A nanobody against a bacterial carrier domain

A serine sits at the start of a helix on our target, a bacterial carrier domain-containing protein. Just before it lies an aspartate, and just after it runs a stretch rich in isoleucine, leucine and valine. What should a nanobody place against such a surface? All the structures and outcomes here are model predictions, and none has been checked by experiment.

The target sequence: MQNAETANSELFKDVVQLIVEAVNLRGVDASTLTPETSLREGGLELDSIDILEIVVTIEHRYGVKIANAEDGKKHFRNLGSIAEFVRQHRVQP

The starting nanobody: QVQLQQSGGGLVQAGGSLRLSCAASGRTSSISAVGWFRQAPGKEREFVGGIEMSSGGTTYADSVRGRFTISRDDAKATVYLQMNSLKPEDTAVYYCATFEMDVDDDGIAVNVIWGQGTQVTVSS

Co-folded model of the target and the binder:
């Protein structure tokens, strides 16, 4: 019951689309990506440059600070944790 | 802790070349990648290119591919951005950023340190 309310499908879609565009993921259908998709091993297999690009792009687009956070690992585990962090901290333009 | 010193910017005519430098000091052994970004007046910051330190692999934005080249001098802990065939639309403040990444079963911790920025102006 509570888990059914944690997904924000519109924000999640926005975040995923931004990531796909930022790192130019060829052959990836964004509709197949889930909140549990890892950015690295077992998931998108992104390298350090890709992750840097994503962090900078998300921070700029949503006005959030992911880099240098004390709890950074909790916020950057998978696509879902990124989207949830954005939902909680974003500054709407 | 890492400190960055940028240099090499300035004014150049269209078609010209510049080389930007990003020199790192301090705890540089933990740097995973170095990226170059730029921001023109009234525009969002955009990725220009980057280098992954372990592999030496480079990546470039479409707008600069074939014109810009990233290289490094490990002895000087310095990454370079060689910019050739410059166009007026390349006018921007250019930033280098070092990226530290710590990955384990719990997730990814990221640290980004930005350089101070270097103005590049390309006149027509």
């Amino acid at each position: 019951m509570q888990n059914a309310e944690t997904a924000n499908s519109e924000l999640f879609k926005d975040v995923v689309q931004l990531i796909v565009e930022a790192v130019n993921l060829r052959g990836v259908d964004a509709s197949t990506l889930t909140p549990e998709t890892s950015l690295r091993e077992g998931g998108l297999e992104l390298d350090s440059i890709d992750i840097l690009e994503i962090v900078v792009t998300i921070e700029h687009r949503y006005g959030v600070k992911i880099a240098n956070a004390e709890d950074g690992k909790k916020h950057f585990r998978n696509l879902g944790s990124i989207a949830e962090f954005v939902r909680q901290h974003r500054v709407q333009p | 802790q890492v400190q960055l010193q940028q240099s090499g910017g300035g004014l150049v005519q269209a078609g010209g070349s510049l080389r930007l430098s990003c020199a790192a000091s301090g705890r540089t052994s933990s740097i995973s990648a170095v990226g170059w970004f730029r921001q023109a007046p009234g525009k969002e910051r955009e990725f220009v290119g980057g280098i992954e330190m372990s592999s030496g692999g480079t990546t470039y934005a479409d707008s600069v591919r074939g014109r810009f080249t990233i290289s490094r001098d490990d002895a000087k802990a310095t990454v370079y951005l060689q910019m050739n065939s410059l166009k007026p639309e390349d006018t921007a403040v250019y930033y280098c950023a070092t990226f530290e990444m710590d990955v384990d079963d719990d997730g990814i911790a990221v640290n980004v340190i930005w350089g101070q920025g270097t103005q590049v102006t390309v006149s027509s």

Numbering runs sequentially along each chain, not by an antibody scheme. At the outset, the binder's CDR1 and CDR2 meet the target's Ser48 and Ile49, while framework residues Phe37, Phe47 and Trp114 lie along the helix. CDR3 reaches from that helix to the target loop running from Ile66 to Arg77. Each mutant is made from, and compared with, the best design so far, which we call the incumbent. Substitutions are always in the binder.

What does A109P/N111L do to CDR3? Prediction: binding is about the same, and the starting design stays. Pro109 gives up alanine's contact with the target's Lys73, while Leu111 rests on Asn68 as asparagine did. Between them, Val110 loses its backbone hydrogen bond to the target's Asn68 but gains contact with Gly72 and Phe76, so gains and losses may cancel.

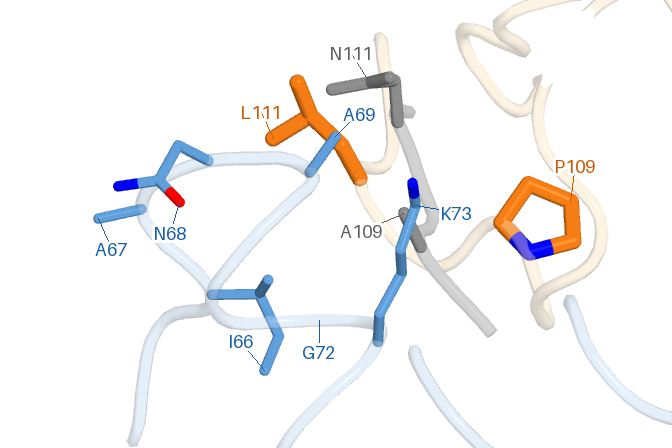
A109P/N111L beside the target's Asn68 and Lys73, with old side chains in gray, new ones in orange and target residues in blue. The close-ups each come from a single predicted structure, whose polar contacts are dashed; a bond that most other predictions lack is treated as absent in the text.

How does G50I/T59V fare in CDR2? Prediction: binding is weaker, so the mutant is dropped. Gly50 only grazes the target's Ile49, whereas isoleucine presses on Ile49 and Leu52; Val59 keeps threonine's contact with Ile49. But the binder's Phe47 loses Ile49, and Ala33 and Phe99 lose Ser48. The added bulk may displace neighbours that already fit.

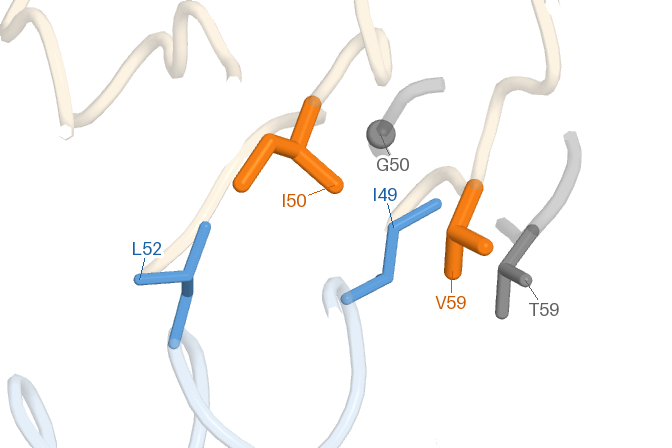
G50I/T59V with the target's Ile49 and Leu52.

What about D102N/V112I, both in CDR3? Prediction: the mutant comes out ahead and becomes the incumbent. Ile112 keeps valine's contacts with the target's Leu52 and Ala67 and its backbone hydrogen bond to Asn68, and its extra carbon brings Val55 within reach. Asn102 forfeits aspartate's salt bridge to the target's Lys73. Better hydrophobic filling plausibly outweighs that loss, though the pair does not let us assign credit.

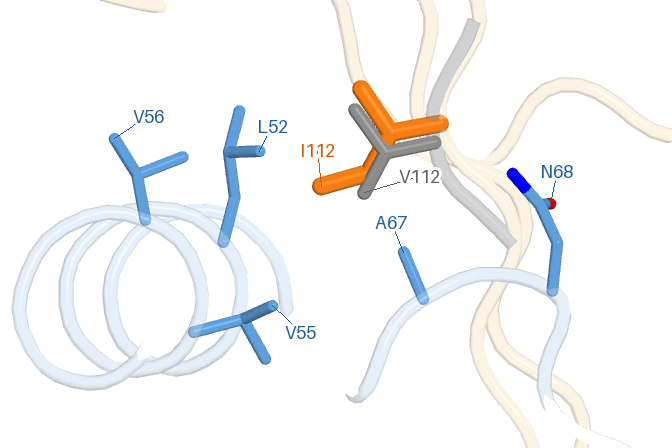
V112I among the target's Leu52, Val55, Ala67 and Asn68.

Where does E52D/V110R take us? Prediction: the modelled interface deteriorates, and neither substitution is kept. In the incumbent, CDR2's Glu52 hydrogen-bonds to the target's Ser48, despite the like charge of nearby Asp47. The shorter aspartate lies against Ile49 instead. In CDR3, Arg110 trades valine's contacts with the target's Ile66 and Ala67, and the backbone bond to Asn68, for contact with Ala69. Ile112 also loses Leu52 and Ala67. Either substitution could be costly.

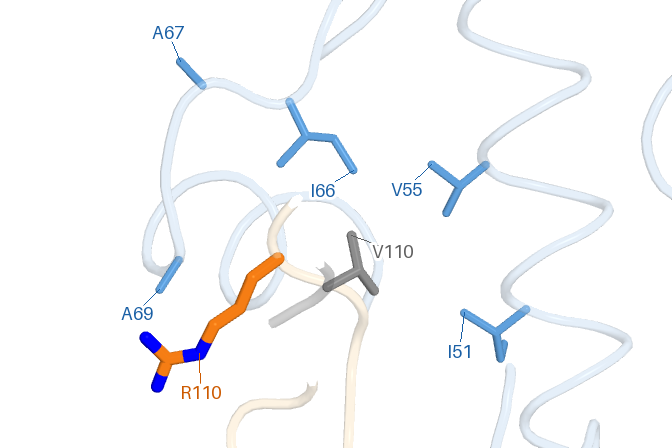
V110R near the target's Val55, Ile66, Ala67 and Ala69.

What happens with S32D/F99I? Prediction: binding is stronger, and both substitutions are carried forward. In CDR1, Ser32 hardly meets the target's Ser48, whereas Asp32 makes a hydrogen bond to it involving the backbone. In CDR3, Ile99 covers the same target residues as phenylalanine: Ser48, Ile51 and Leu52. The new bond may help, or the smaller branched side chain may sit more comfortably on the helix.

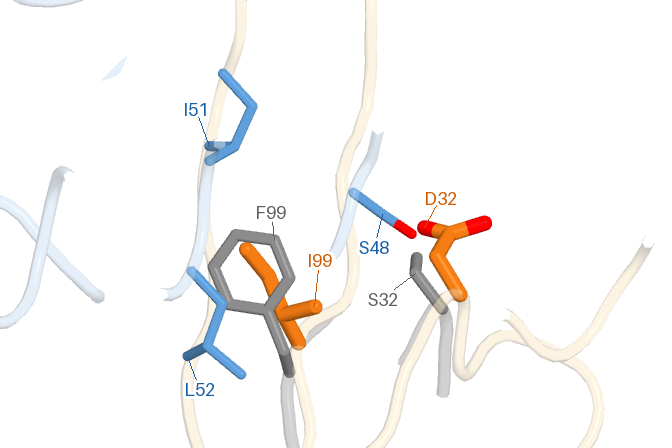
S32D/F99I with the target's Ser48, Ile51 and Leu52.

How does CDR3 respond to A97G/D106F? Prediction: there is no appreciable change, so the incumbent stands. Position 97 only skims the target's Leu52 with either residue. Phe106 exchanges aspartate's backbone hydrogen bond with the target's Arg77 for packing against His75, apparently an even trade.

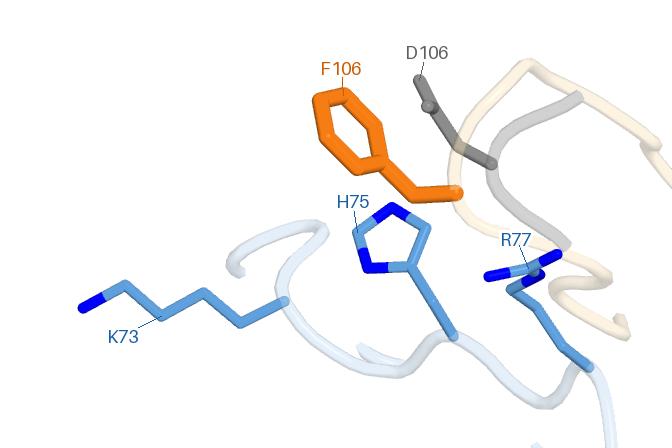
D106F near the target's Lys73, His75 and Arg77.

What do the tryptophans of G35W/I108W bring? Prediction: the mutant comes out far behind and is discarded. In the incumbent, CDR1's Gly35 lies at the edge of contact with the target's Leu52, and CDR3's Ile108 nestles against Arg40 and Phe76, with a backbone bond to the latter. The mutant has no reliable modelled placement, so we cannot read new contacts. Crowding at either position is a reasonable guess.

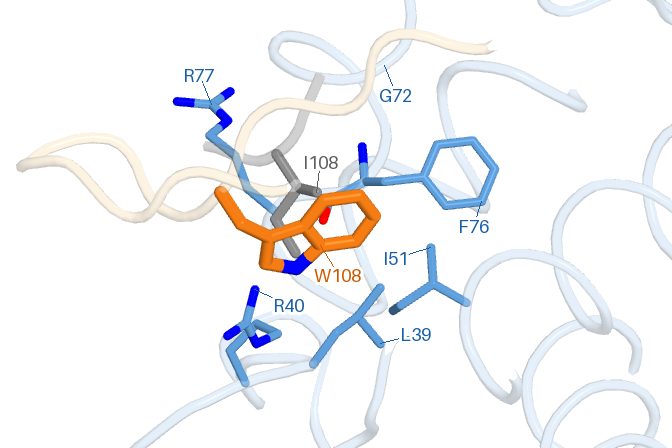
I108W with the target's Leu39, Arg40, Phe76 and Arg77.

And G50D/D106H? Prediction: binding is much weaker, and the incumbent remains. Asp50 pushes against the target's Ile49 and puts a negative charge near Glu53, while the binder's Phe47 and Thr59 lose Ile49. His106 swaps the bond to the target's Arg77 for contact with His75. Phenylalanine made that swap without evident harm, so suspicion falls on position 50.

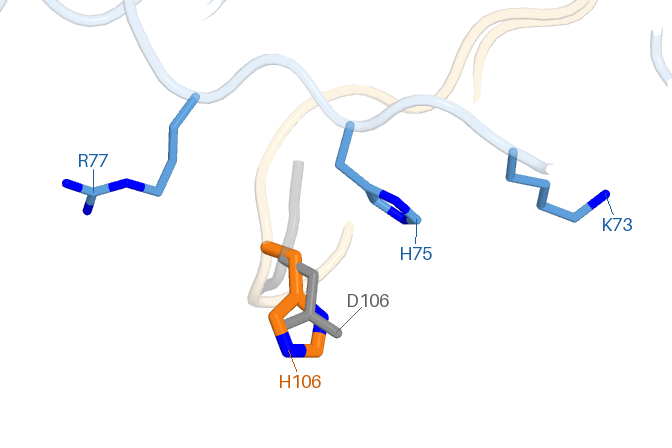
D106H beside the target's Lys73, His75 and Arg77.

What follows from D32L/G107A? Prediction: the mutant finishes level with the incumbent and is not adopted. Leu32 loses the hydrogen bond to the target's Ser48. In CDR3, Ala107 touches the target's Lys74, where glycine only brushed the loop. Either the new contact compensates, or the bond at position 32 counts for little.

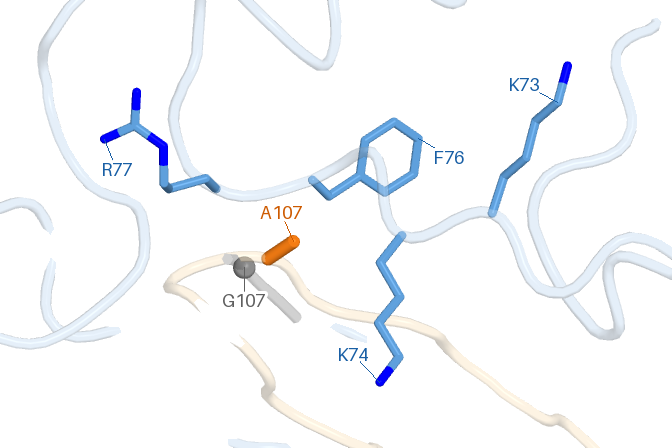
G107A near the target's Lys73, Lys74, Phe76 and Arg77.

How do the charges of G50K/D104E play out? Prediction: the modelled interface deteriorates sharply, so we keep the incumbent. Lys50 contacts the target's Ile49 and forms salt bridges with its Asp47 and Asp50. Yet the nanobody shifts, Ala33 loses Ser48, and Thr59 loses Ile49. In CDR3, Glu104 fails to keep aspartate's salt bridge to the target's Lys73. Attractive charge pairs seem unable to pay for a disturbed fit.

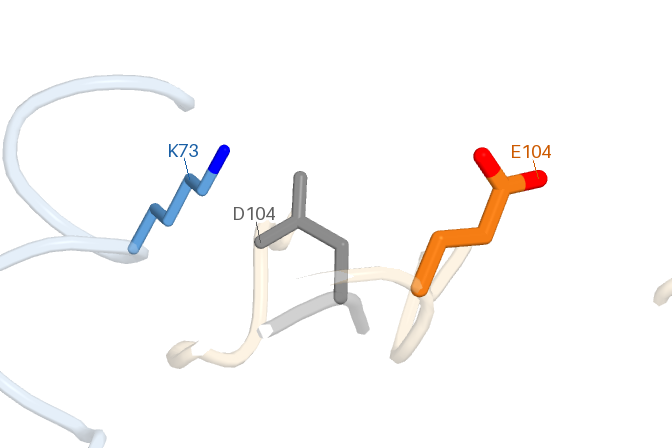
D104E and the target's Lys73.

What if the pairing is G50K/N111F? Prediction: this mutant falls far behind and is set aside. Lys50 meets the target's Ile49, now without salt bridges, and the binder's Phe47 and Thr59 lose that residue. Phe111 finds no lasting partner, but Asn111 was scarcely touching the target's Asn68 anyway. The shared lysine is the likelier cause of both declines.

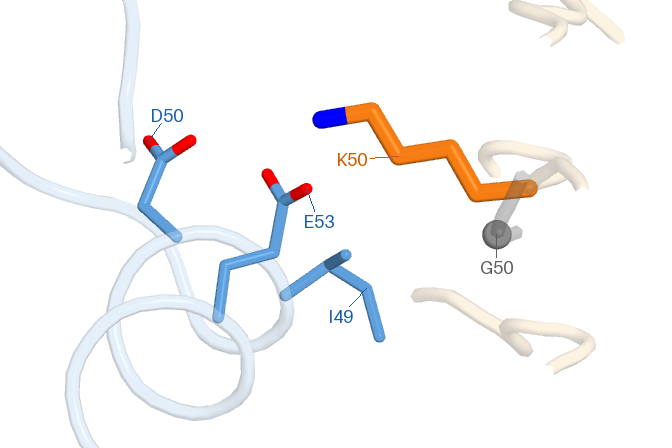
G50K with the target's Ile49, Asp50 and Glu53.

What is the effect of D32N/G50P? Prediction: binding is weaker, and the incumbent is unchanged. Asn32 touches the target's Ser48 without aspartate's hydrogen bond. Pro50 leans on the target's Ile49, while Thr59 loses Ile49 and Ala33 loses Ser48. Replacements of Gly50 with very different chemistry all accompany a decline, which suggests a shortage of room, although none is tested alone.

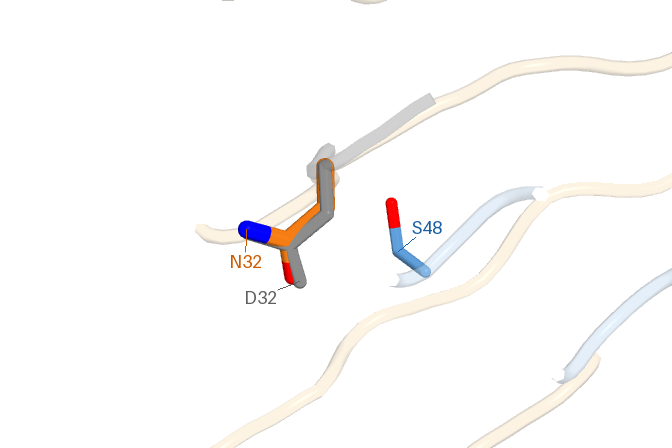
D32N beside the target's Ser48.

How does I99M/N111Y compare? Prediction: binding is essentially unchanged, and we stay with the incumbent. Met99 covers the target's Ser48, Ile51 and Leu52 just as isoleucine does, so this patch seems to accept more than one hydrophobic shape. Tyr111 makes fuller contact with the target's Asn68, to no evident benefit.

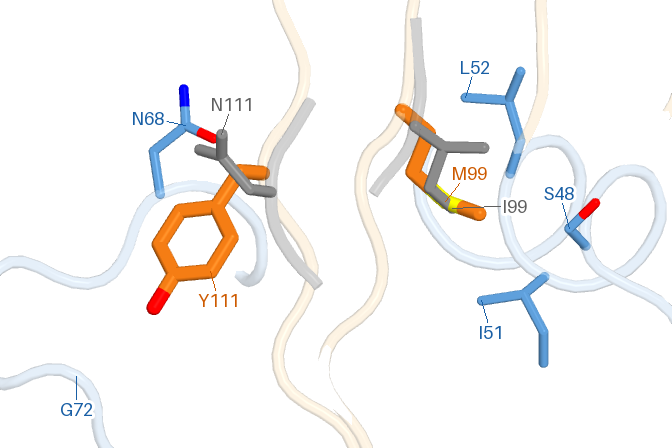
I99M/N111Y with the target's Ser48, Ile51, Leu52 and Asn68.

What becomes of G35Y/D106W? Prediction: it comes out far behind and goes no further. No dependable arrangement of the complex emerges. Tyrosine replaces the glycine facing the target's Leu52, and tryptophan replaces the aspartate bonded to Arg77. Since position 106 has tolerated a phenylalanine ring, crowding at 35 is the more plausible explanation.

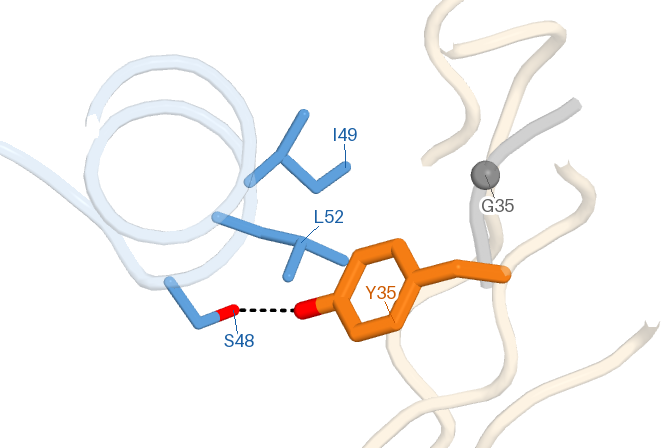
G35Y near the target's Ser48, Ile49 and Leu52.

What does A33G/D106T change? Prediction: the modelled interface improves, giving a new incumbent. In CDR1, Ala33 rests on the target's Ser48 and Ile49, which glycine only brushes. Thr106 gives up the bond to the target's Arg77 and lightly touches it and Lys74. Meanwhile the binder's Glu52 now packs against the target's Asp47 without the close approach of like charges. That relief may help, but the contacts at the substituted positions do not explain the gain.

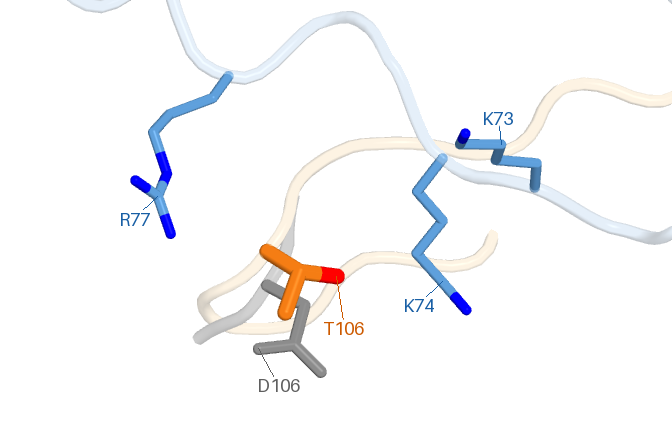
D106T near the target's Lys73, Lys74 and Arg77.

What do we expect of G35D/N111R? Prediction: binding is far weaker, and the incumbent holds. The model cannot place this mutant with confidence. Gly35 sits just off the target's Ile49 and Leu52, an unwelcoming place for a charge, while Asn111 only skims Asn68. Tryptophan, tyrosine and aspartate at 35 all accompany this outcome, suggesting little room there, though each comes with a second substitution.

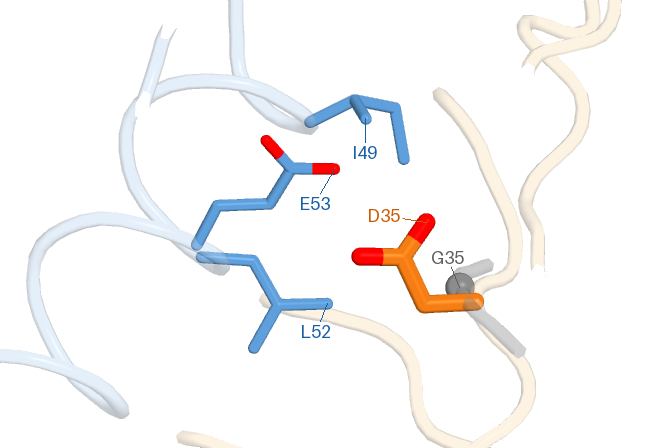
G35D with the target's Ile49, Leu52 and Glu53.

The best design overall carries S32D/A33G/F99I/D102N/D106T/V112I. It comes out far ahead of the start in the prediction, with a confidently modelled interface.

Its sequence: QVQLQQSGGGLVQAGGSLRLSCAASGRTSSIDGVGWFRQAPGKEREFVGGIEMSSGGTTYADSVRGRFTISRDDAKATVYLQMNSLKPEDTAVYYCATIEMNVDDTGIAVNIIWGQGTQVTVSS

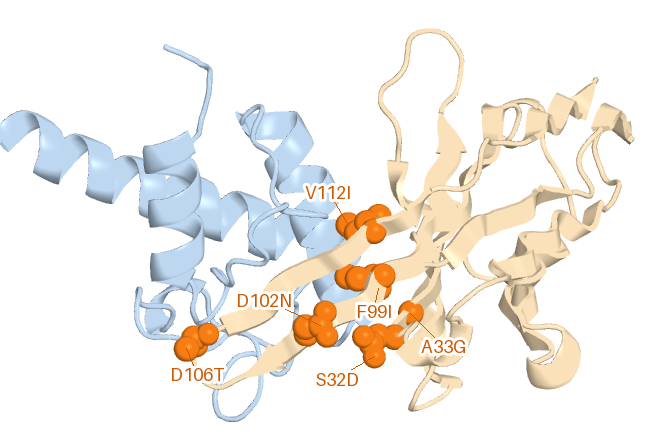
The whole final complex, with the target in pale blue, the binder in pale orange and side chains that differ from the start as orange spheres.

So what does this target want? The predictions favor hydrophobic cover for its helix, from Ile49 through Ile51, Leu52 and Val55 to Val56. The binder supplies this with aromatic framework residues Phe37, Phe47 and Trp114, and with aliphatic CDR3 residues: isoleucine or methionine at 99, Met101, Val110 and Ile112. Along the target's loop, Ile108 lies against Arg40 and Phe76, and the backbone at 110 and 112 hydrogen-bonds to Asn68. At the target's Ser48, the favored design offers hydrogen bonds from Glu52 and Asp32, the latter apparently replaceable. Binder positions 106 and 111 look more permissive, and the salt bridge from 102 seems dispensable.

The predictions also favor leaving space, with glycine at binder positions 35 and 50 and perhaps 33. Avoid adding bulk or charge at 35 and 50, even where a salt bridge is on offer, and be wary of tryptophan at 108, arginine at 110 or a shorter acid at 52. Because the substitutions come in pairs, these single-position preferences remain inferences.